Nanobody variants against chemosensory protein CSP2

The starting design is a nanobody (VHH) that lies across a largely helical face of chemosensory protein CSP2, from Olethreutinae, and reaches its C-terminal tail. All structures and binding outcomes here are computed predictions, with nothing measured experimentally.

Target sequence: MRLLILLSLGLFAGTMAGDIEDMFKVDPEPLLKDQDKWKVLFECLMDRAPCGEYQIVRDTLPKVLASKCEQCTPEQKEKLDNVVKAYLDKYPKDYAEIMNKYFPKPE

Starting nanobody: QLQLVESGGGLVQAGGSLRLSCTASGSSYLMGWFRQGPGKEREFVASIFVFWGLTYYVDSVKGRFTISRDNAKNTLYLQMNSLKSEDTAVYYCAALQWVGGKSKTHWGKGTRVTVSS

Co-folded model of the target and the binder:
């Protein structure tokens, strides 16, 4: 491959695809099993606490949802679908609070 | 500008059914229904992830309400069965749209549902 092609691929990977890879480094299993870890992410999403290790999730997940995960690999797509379903099942009241926050009163 | 237009509200007897519609003028990634009962704060009812079809319902409507979407018509639905007087509210359609690197919230003007005994 030509050097310019490699540089272009590196630049592309350092944008959306790189952010997606970094987001998937956050292990979902501790969040599903450990309410204290889930609480850290939840308070970050509610803008009540710093995001810490979950900042990449806070910044990247809305982009992924909006783009239908089009830049995800097939494996990342399936993992995201399963993780989102599991979180909706496990933490339904917290999800309702997030929805109430992110959809403010009608104007 | 994303526009949301609700329809389908009305007066219905307890135990009855009603179907709400919300037509969007553009794309969004997450849509939902909210309601505001008399003297109450607005509350979340149900949501759907537009492209994945994943749904969520608050416990008080689970098993009675169904959220769905017709992607070709860009229309969100809320099928409400086994209606109770406590379901009386103004129902609002809401959508999240990704614009300019940020998520933007859009609201419809609401449609009134009255459930009589």
């Amino acid at each position: 491959m030509r050097l310019l092609i490699l540089l272009s691929l590196g630049l592309f990977a350092g944008t959306m695809a790189g952010d997606i890879e970094d987001m998937f480094k956050v292990d979902p299993e501790p969040l599903l099993k450990d309410q204290d870890k889930w609480k850290v992410l939840f308070e970050c999403l509610m803008d009540r606490a710093p995001c810490g290790e979950y900042q990449i999730v806070r910044d990247t997940l809305p982009k992924v949802l909006a783009s239908k995960c089009e830049q995800c690999t097939p494996e990342q797509k399936e993992k995201l679908d399963n993780v989102v379903k599991a979180y909706l099942d496990k933490y339904p009241k917290d999800y309702a609070e997030i929805m109430n926050k992110y959809f403010p009163k009608p104007e | 500008q994303l526009q949301l237009v609700e329809s389908g509200g009305g007066l219905v007897q307890a135990g009855g059914s009603l179907r709400l519609s919300c037509t969007a003028s553009g794309s969004s990634y997450l849509m939902g229904w909210f309601r505001q009962g008399p003297g109450k704060e607005r509350e979340f009812v149900a949501s759907i992830f537009v492209f994945w079809g994943l749904t969520y319902y608050v416990d008080s409507v689970k098993g009675r309400f169904t959220i769905s979407r017709d992607n070709a018509k860009n229309t969100l639905y809320l099928q409400m069965n086994s209606l109770k007087s406590e379901d009386t509210a103004v129902y609002y359609c809401a959508a999240l749209q990704w614009v300019g690197g940020k998520s933007k919230t859009h609201w419809g003007k609401g449609t009134r549902v009255t459930v009589s005994s």

Numbering runs sequentially along each chain, without an antibody scheme. The binder's Tyr29, Phe49, Phe51, Trp52 and Trp98 gather around target Leu65 and its neighbours. Binder Phe44, Ser47 and Tyr56 meet the helix carrying target Tyr95, while binder Phe34, Leu96 and Trp107 help enclose target Phe103 in the tail. This design is the first template, meaning the best design so far, on which each variant is built.

1. Binder Ser47 hydrogen-bonds to target Tyr95, and binder Ala95 only grazes target Phe103. What does Ser47Val/Ala95Val do? Result: A predicted loss, with no reliable placement of the binder. Valine cannot make the serine's hydrogen bond, which may matter, but the effects of the two substitutions cannot be separated.

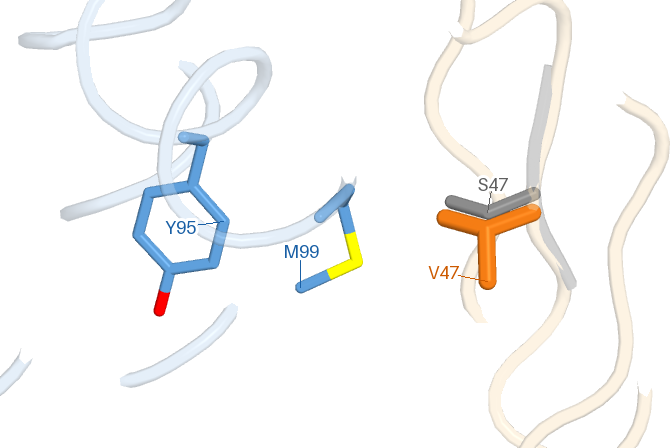
Ser47Val beside target Tyr95 and Met99, with the old side chain gray, the new one orange and target residues blue. Each close-up shows one of several predicted models, with close polar atoms joined by dashes; the text counts only contacts that most of the models share.

2. Binder Phe49 rests against target Leu65, and binder Ala94 against target Phe103. How does Phe49Tyr/Ala94Pro fare? Result: The modelled interaction gets weaker, and its geometry is uncertain. The added hydroxyl may suit a nonpolar patch poorly, or proline may disturb the framework strand by removing a backbone hydrogen-bond donor.

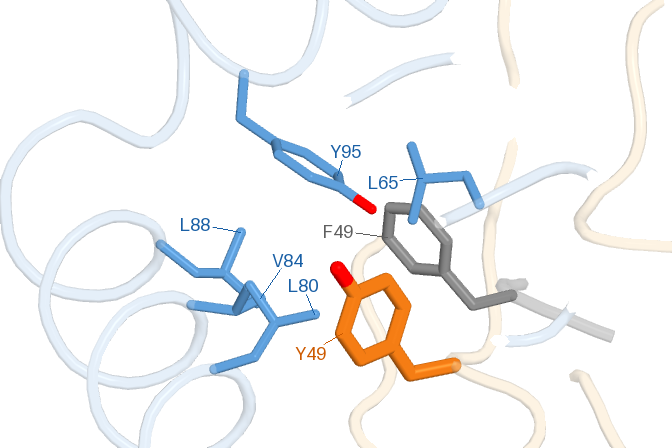
Phe49Tyr among target Leu65, Leu80, Val84, Leu88 and Tyr95.

3. Phe49Trp/Ala95Val enlarges both the ring touching target Leu65 and the small residue at the edge of target Phe103. What follows? Result: Computed binding goes down, and no dependable pose emerges. Crowding at either position is plausible, though there are no trustworthy contacts to confirm it.

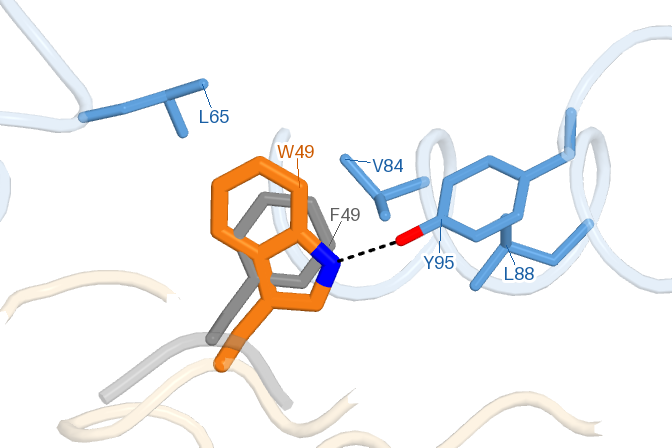
Phe49Trp with target Leu65, Val84, Leu88 and Tyr95.

4. Binder Phe51 lies against target Lys68. Binder Thr105 hydrogen-bonds to the backbone of target Tyr102 and touches target Phe103 and Pro104. What comes of Phe51Gln/Thr105Met? Result: The variant is expected to be a weaker binder, and its position is unresolved. Glutamine may cover the lysine's hydrocarbon chain less well, or methionine may be too long to fit beside the tail.

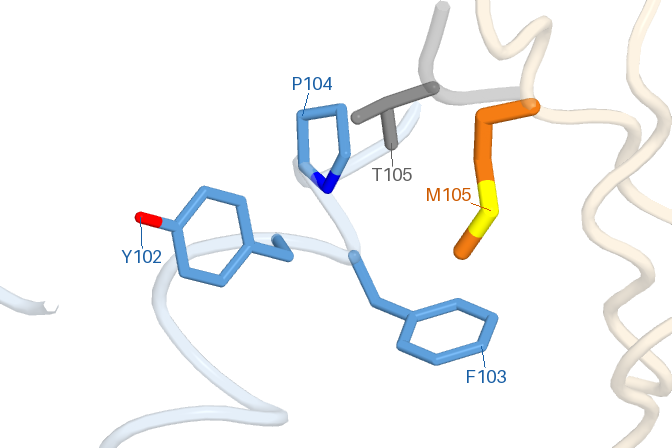
Thr105Met beside target Tyr102, Phe103 and Pro104.

5. Binder Tyr56 contacts target Pro92 and Tyr95 and hydrogen-bonds to that proline's backbone, while binder Ala95 skims target Phe103. How does Tyr56Arg/Ala95Phe compare with the template? Result: There is a predicted loss, without a clear binding arrangement. Flexible, charged arginine may be a poor stand-in for a ring that both packs and bonds, and the bulky phenylalanine could also be responsible.

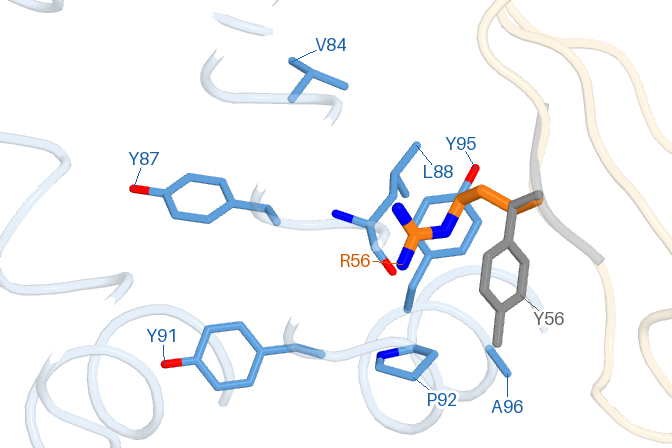
Tyr56Arg, overlaid on the template's pose, near target Leu88, Pro92 and Tyr95.

6. Binder Phe49 meets target Leu65, and binder Leu96 meets target Phe103. What happens with Phe49Ile/Leu96Tyr? Result: The modelled interaction weakens, and the new contacts cannot be trusted. Both substitutions reshape a hydrophobic contact, so either could spoil the fit.

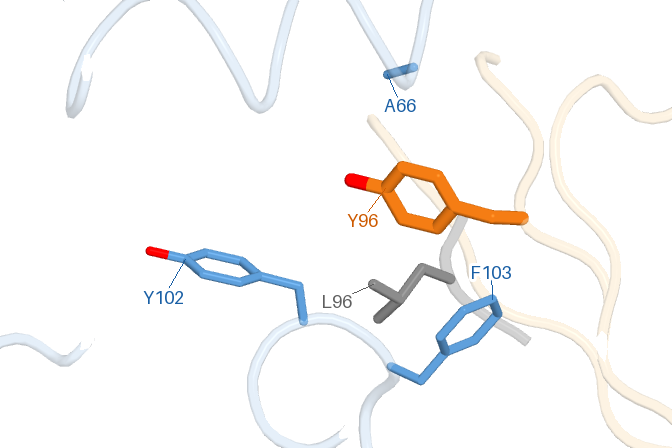
Leu96Tyr with target Ala66, Tyr102 and Phe103.

7. Ser47Pro changes only the serine that hydrogen-bonds to target Tyr95. What is its effect? Result: Computed binding falls, leaving the pose in doubt. Proline removes the hydroxyl and constrains the backbone, and both effects may contribute.

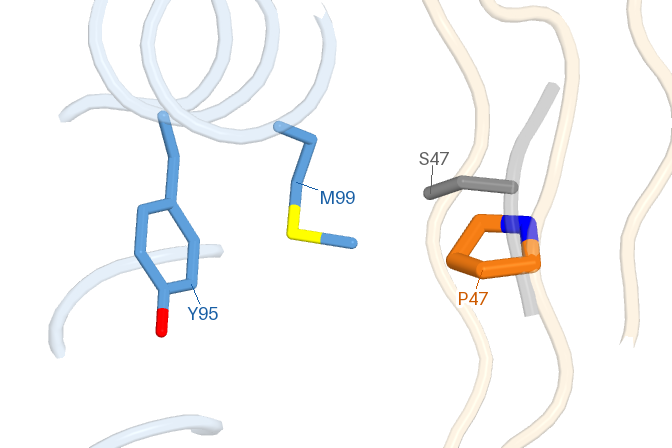
Ser47Pro next to target Tyr95 and Met99.

8. Ser47Tyr replaces the same partner of target Tyr95 with a ring bearing a hydroxyl. How does it fare? Result: A weaker binder is expected, with no settled pose. Tyrosine holds its hydroxyl much farther from the backbone. Together with the valine and proline variants, this suggests that the position suits a small polar side chain.

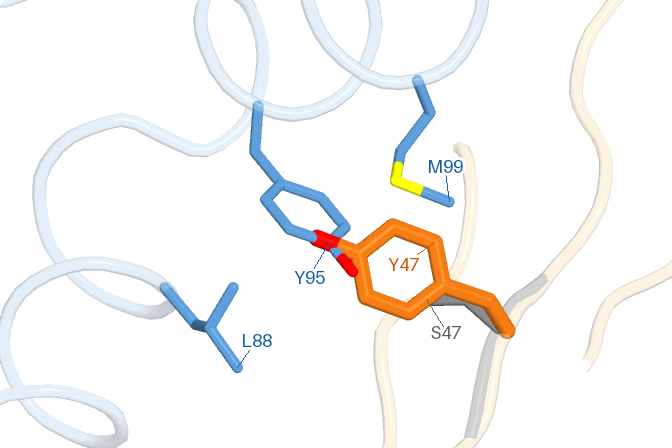
Ser47Tyr, overlaid on the template's pose, with target Leu88, Tyr95 and Met99.

9. Binder Tyr29 lies over target Leu65 and Ala66. What does Tyr29Phe, which removes just the hydroxyl, do? Result: It gives a predicted loss and an uncertain placement. The template shows no hydrogen bond from this hydroxyl to the target, so the contacts do not explain the outcome.

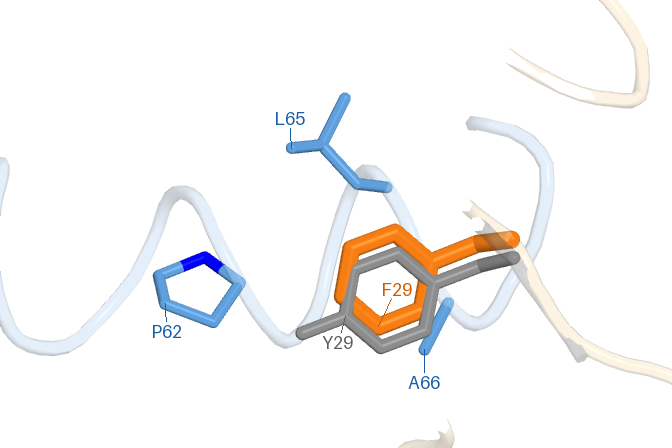
Tyr29Phe beside target Pro62, Leu65 and Ala66.

10. Tyr29Leu/Phe51Asp replaces the ring over target Leu65 and Ala66 and the ring against target Lys68. What is the outcome? Result: The modelled interaction gets weaker, and the binder cannot be placed reliably. Aspartate could in principle pair with the lysine, but losing either ring may cost more than such a pairing returns.

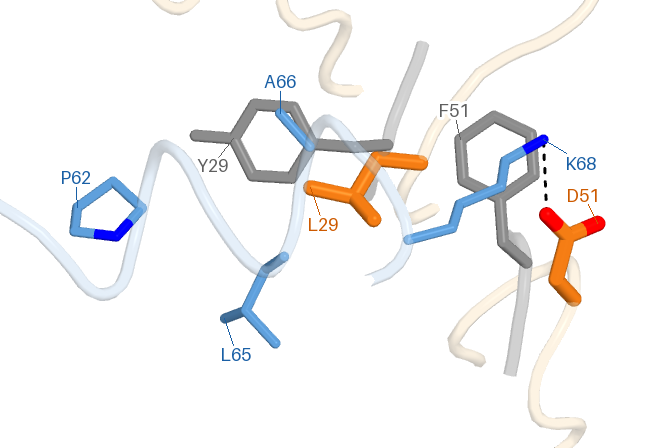
Tyr29Leu/Phe51Asp with target Pro62, Leu65, Ala66 and Lys68.

11. What happens when Phe51Thr alone changes the residue against target Lys68? Result: Computed binding goes down, with no convincing pose. Threonine, like glutamine and aspartate, is smaller and more polar than phenylalanine, so a broad nonpolar surface probably matters here.

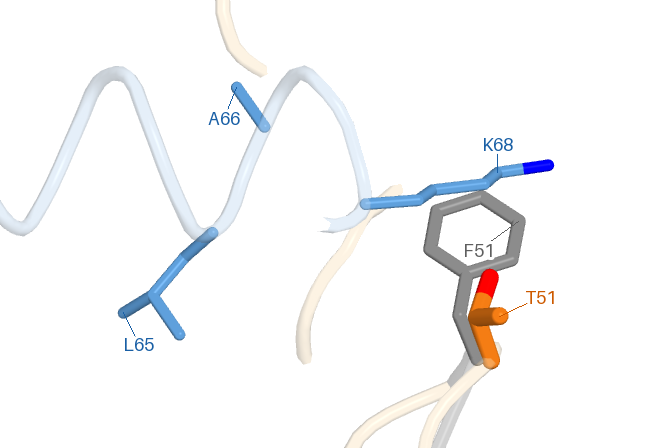
Phe51Thr near target Leu65, Ala66 and Lys68.

12. Binder Trp52 sits among target Val64, Leu65, Cys69 and Leu80 and hydrogen-bonds to target Asp81. How does Trp52Tyr compare? Result: Predicted binding is about the same, so the starting design remains the template. Tyrosine touches target Leu65 and Asp81 without the hydrogen bond, and binder Arg42 loses its bond to the backbone of target Phe103. Neither bond appears essential in this setting.

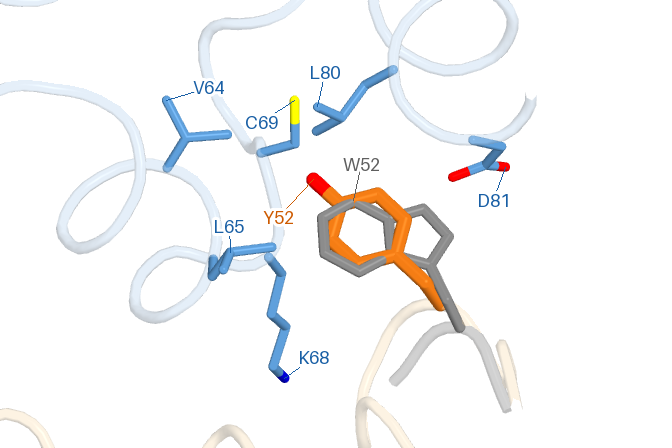
Trp52Tyr among target Val64, Leu65, Cys69, Leu80 and Asp81.

13. Binder Thr105 bonds to the backbone of target Tyr102 and lies against target Phe103 and Pro104. What does Thr105Ala do? Result: A large predicted gain makes this variant the template. Alanine keeps only the contact with target Phe103, so the contacts alone do not explain the improvement. A smaller side chain may let the tail settle more comfortably, which would also fit the predicted loss in the variant carrying methionine here.

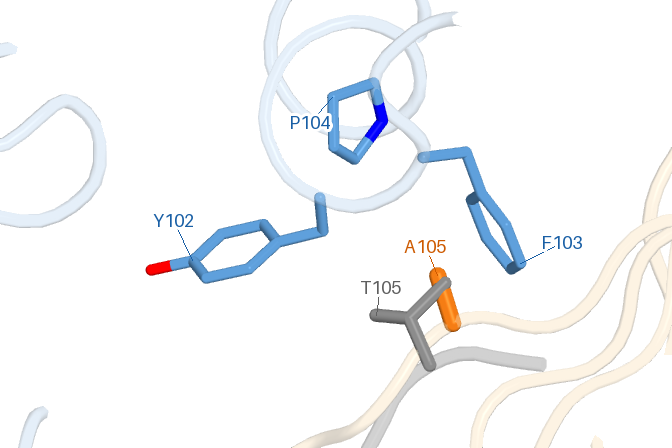
Thr105Ala beside target Tyr102, Phe103 and Pro104.

14. Binder Leu54 touches target Val84 and Lys85, while binder Ser103 has no consistent contact with the target. What comes of Leu54Ile/Ser103Asn? Result: The modelled interaction gets stronger, and both substitutions are carried forward. Isoleucine keeps the old contacts and adds target Asp81, while asparagine reaches target Tyr102. Closer fit along the helix, at the tail or at both could account for this.

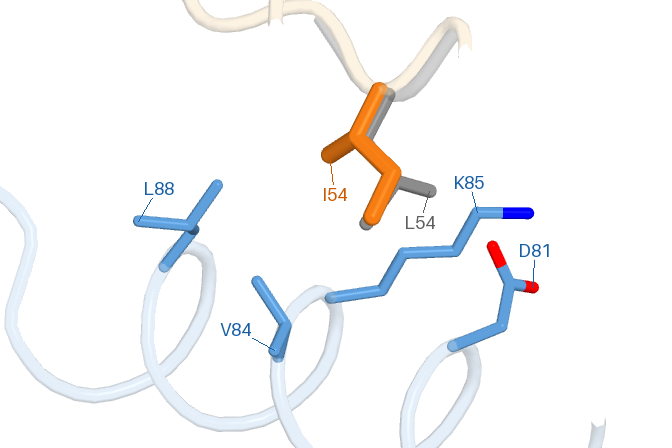
Leu54Ile with target Asp81, Val84, Lys85 and Leu88.

15. Tyr29Asn puts a short amide in place of the ring covering target Leu65 and Ala66. What follows? Result: Computed binding drops sharply. Asparagine touches target Ser67 and hydrogen-bonds to the backbone there and at target Leu65. Binder Phe51, Trp52 and Trp98 lose contact with target Ala66, Lys77 and Pro62, respectively, while binder Arg42 gains target Lys105 and binder Leu96 gains target Ala66. The new bonds apparently cannot make up for the missing ring and the shifted packing around it.

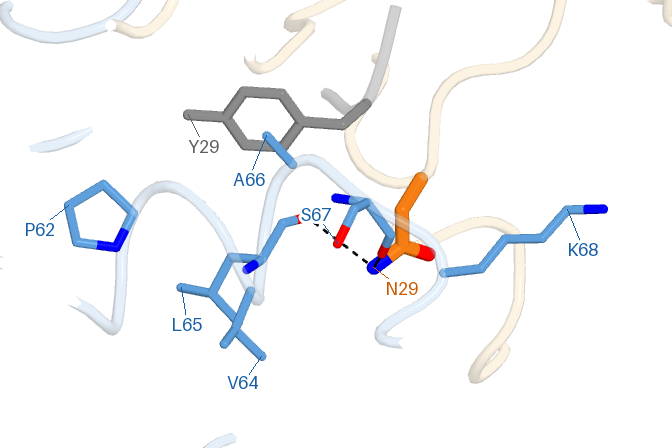
Tyr29Asn near target Pro62, Leu65, Ala66 and Ser67.

16. Binder Tyr29 and Phe49 both touch target Leu65, and the tyrosine also meets target Ala66. How does Tyr29His/Phe49Leu fare? Result: The modelled interaction is essentially unchanged, and the template stays. Histidine keeps the contact with target Ala66, and leucine the one with target Leu65. A polar ring and a hydrophobic side chain may preserve enough of the fit, although opposing effects could also cancel.

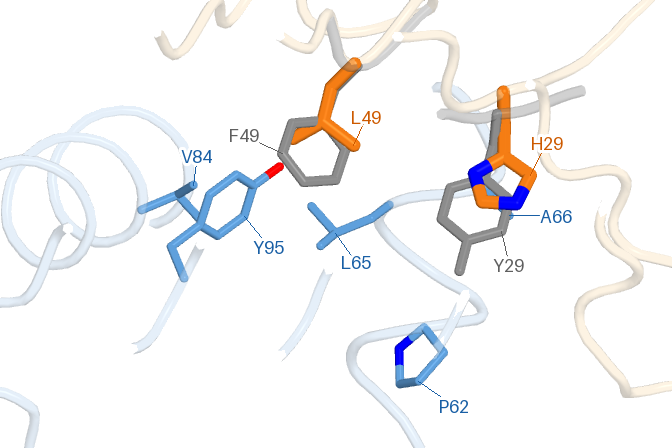
Tyr29His/Phe49Leu with target Pro62, Leu65, Ala66, Val84 and Tyr95.

17. In the current template, binder Trp52 hydrogen-bonds to the backbone of target Val64 and Ser67 and contacts target Val64, Leu65, Lys77, Leu80 and Asp81. What does Trp52Tyr do here? Result: It brings a predicted loss. Tyrosine bonds to the backbone of target Val64 and Cys69, but its packing shrinks to target Leu65 and Leu80. The same substitution is neutral in the starting design, so its effect seems to depend on how the surrounding interface sits.

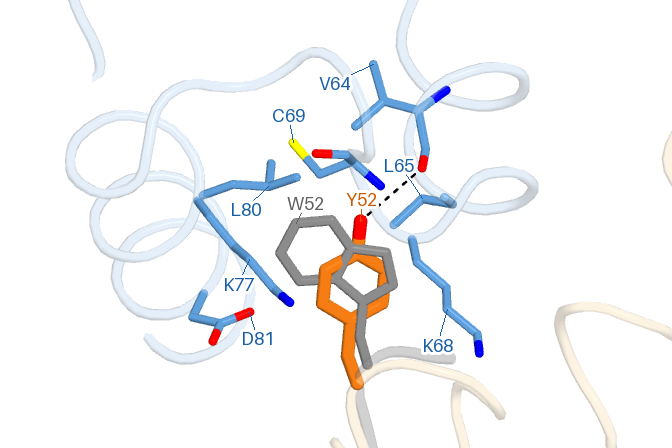
Trp52Tyr among target Val64, Leu65, Cys69, Lys77 and Leu80.

18. Trp52Leu puts an aliphatic side chain in place of that same tryptophan, with its backbone bonds and its contacts spanning target Val64 to Asp81. What is the effect? Result: The variant is expected to be a stronger binder and becomes the template. Leucine nestles against target Leu65, Leu80, Asp81 and Val84. Binder Phe49 now reaches target Val84 and Leu88, and binder Tyr29 reaches target Pro62, though binder Phe51 leaves target Ala66. Compact leucine probably fits this largely nonpolar site better than either ring, letting its neighbours close in.

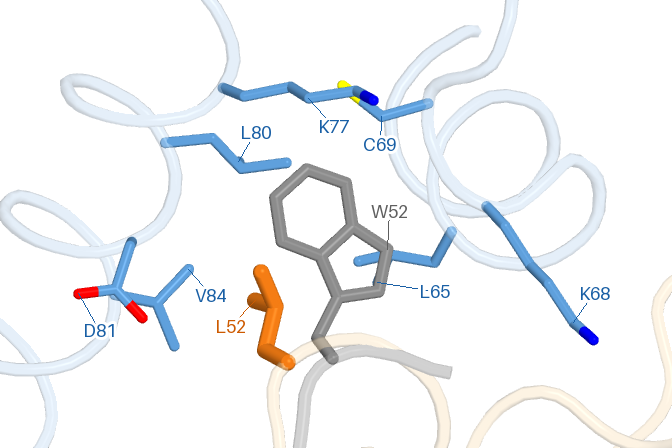
Trp52Leu among target Leu65, Leu80, Asp81 and Val84.

The best design overall carries Trp52Leu/Leu54Ile/Ser103Asn/Thr105Ala. It shows a large predicted gain over the start, and its interface is modelled with confidence.

Final nanobody: QLQLVESGGGLVQAGGSLRLSCTASGSSYLMGWFRQGPGKEREFVASIFVFLGITYYVDSVKGRFTISRDNAKNTLYLQMNSLKSEDTAVYYCAALQWVGGKNKAHWGKGTRVTVSS

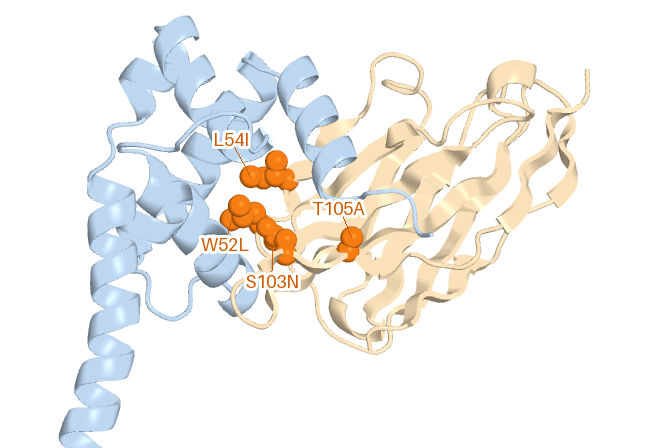
The whole final complex, with the target pale blue, the binder pale orange and side chains that differ from the start as orange spheres.

Against CSP2, the predictions favor well-fitted hydrophobic contact over the patch formed by target Leu65, Leu80, Val84 and Leu88. On the binder, that means leucine in preference to tryptophan or tyrosine at 52, supported by Phe49 and Tyr29, with Phe51 against target Lys68. Histidine at binder position 29 and leucine at 49 are tolerated together. Around target Tyr95, the predictions favor keeping the binder's small, hydrogen-bonding Ser47 and, on thinner evidence, its aromatic Tyr56.

At the tail, target Phe103 is enclosed by binder Phe34, Ala94, Leu96, Ala105 and Trp107, and the clearest predicted gain comes from the small alanine at 105. Binder Asn103 beside target Tyr102 and binder Ile54 beside target Val84 are favored as a pair, with their separate shares unknown.

The predictions disfavor asparagine or phenylalanine at binder position 29, proline or tyrosine at 47, and smaller polar residues at 51. Proline at 94 and larger residues at 95 are suspect, though they appear only alongside other substitutions. Hydrogen bonds alone are a poor guide on this surface: computed binding rises when they are given up at binder positions 52 and 105, and falls sharply when they replace the ring's packing at 29.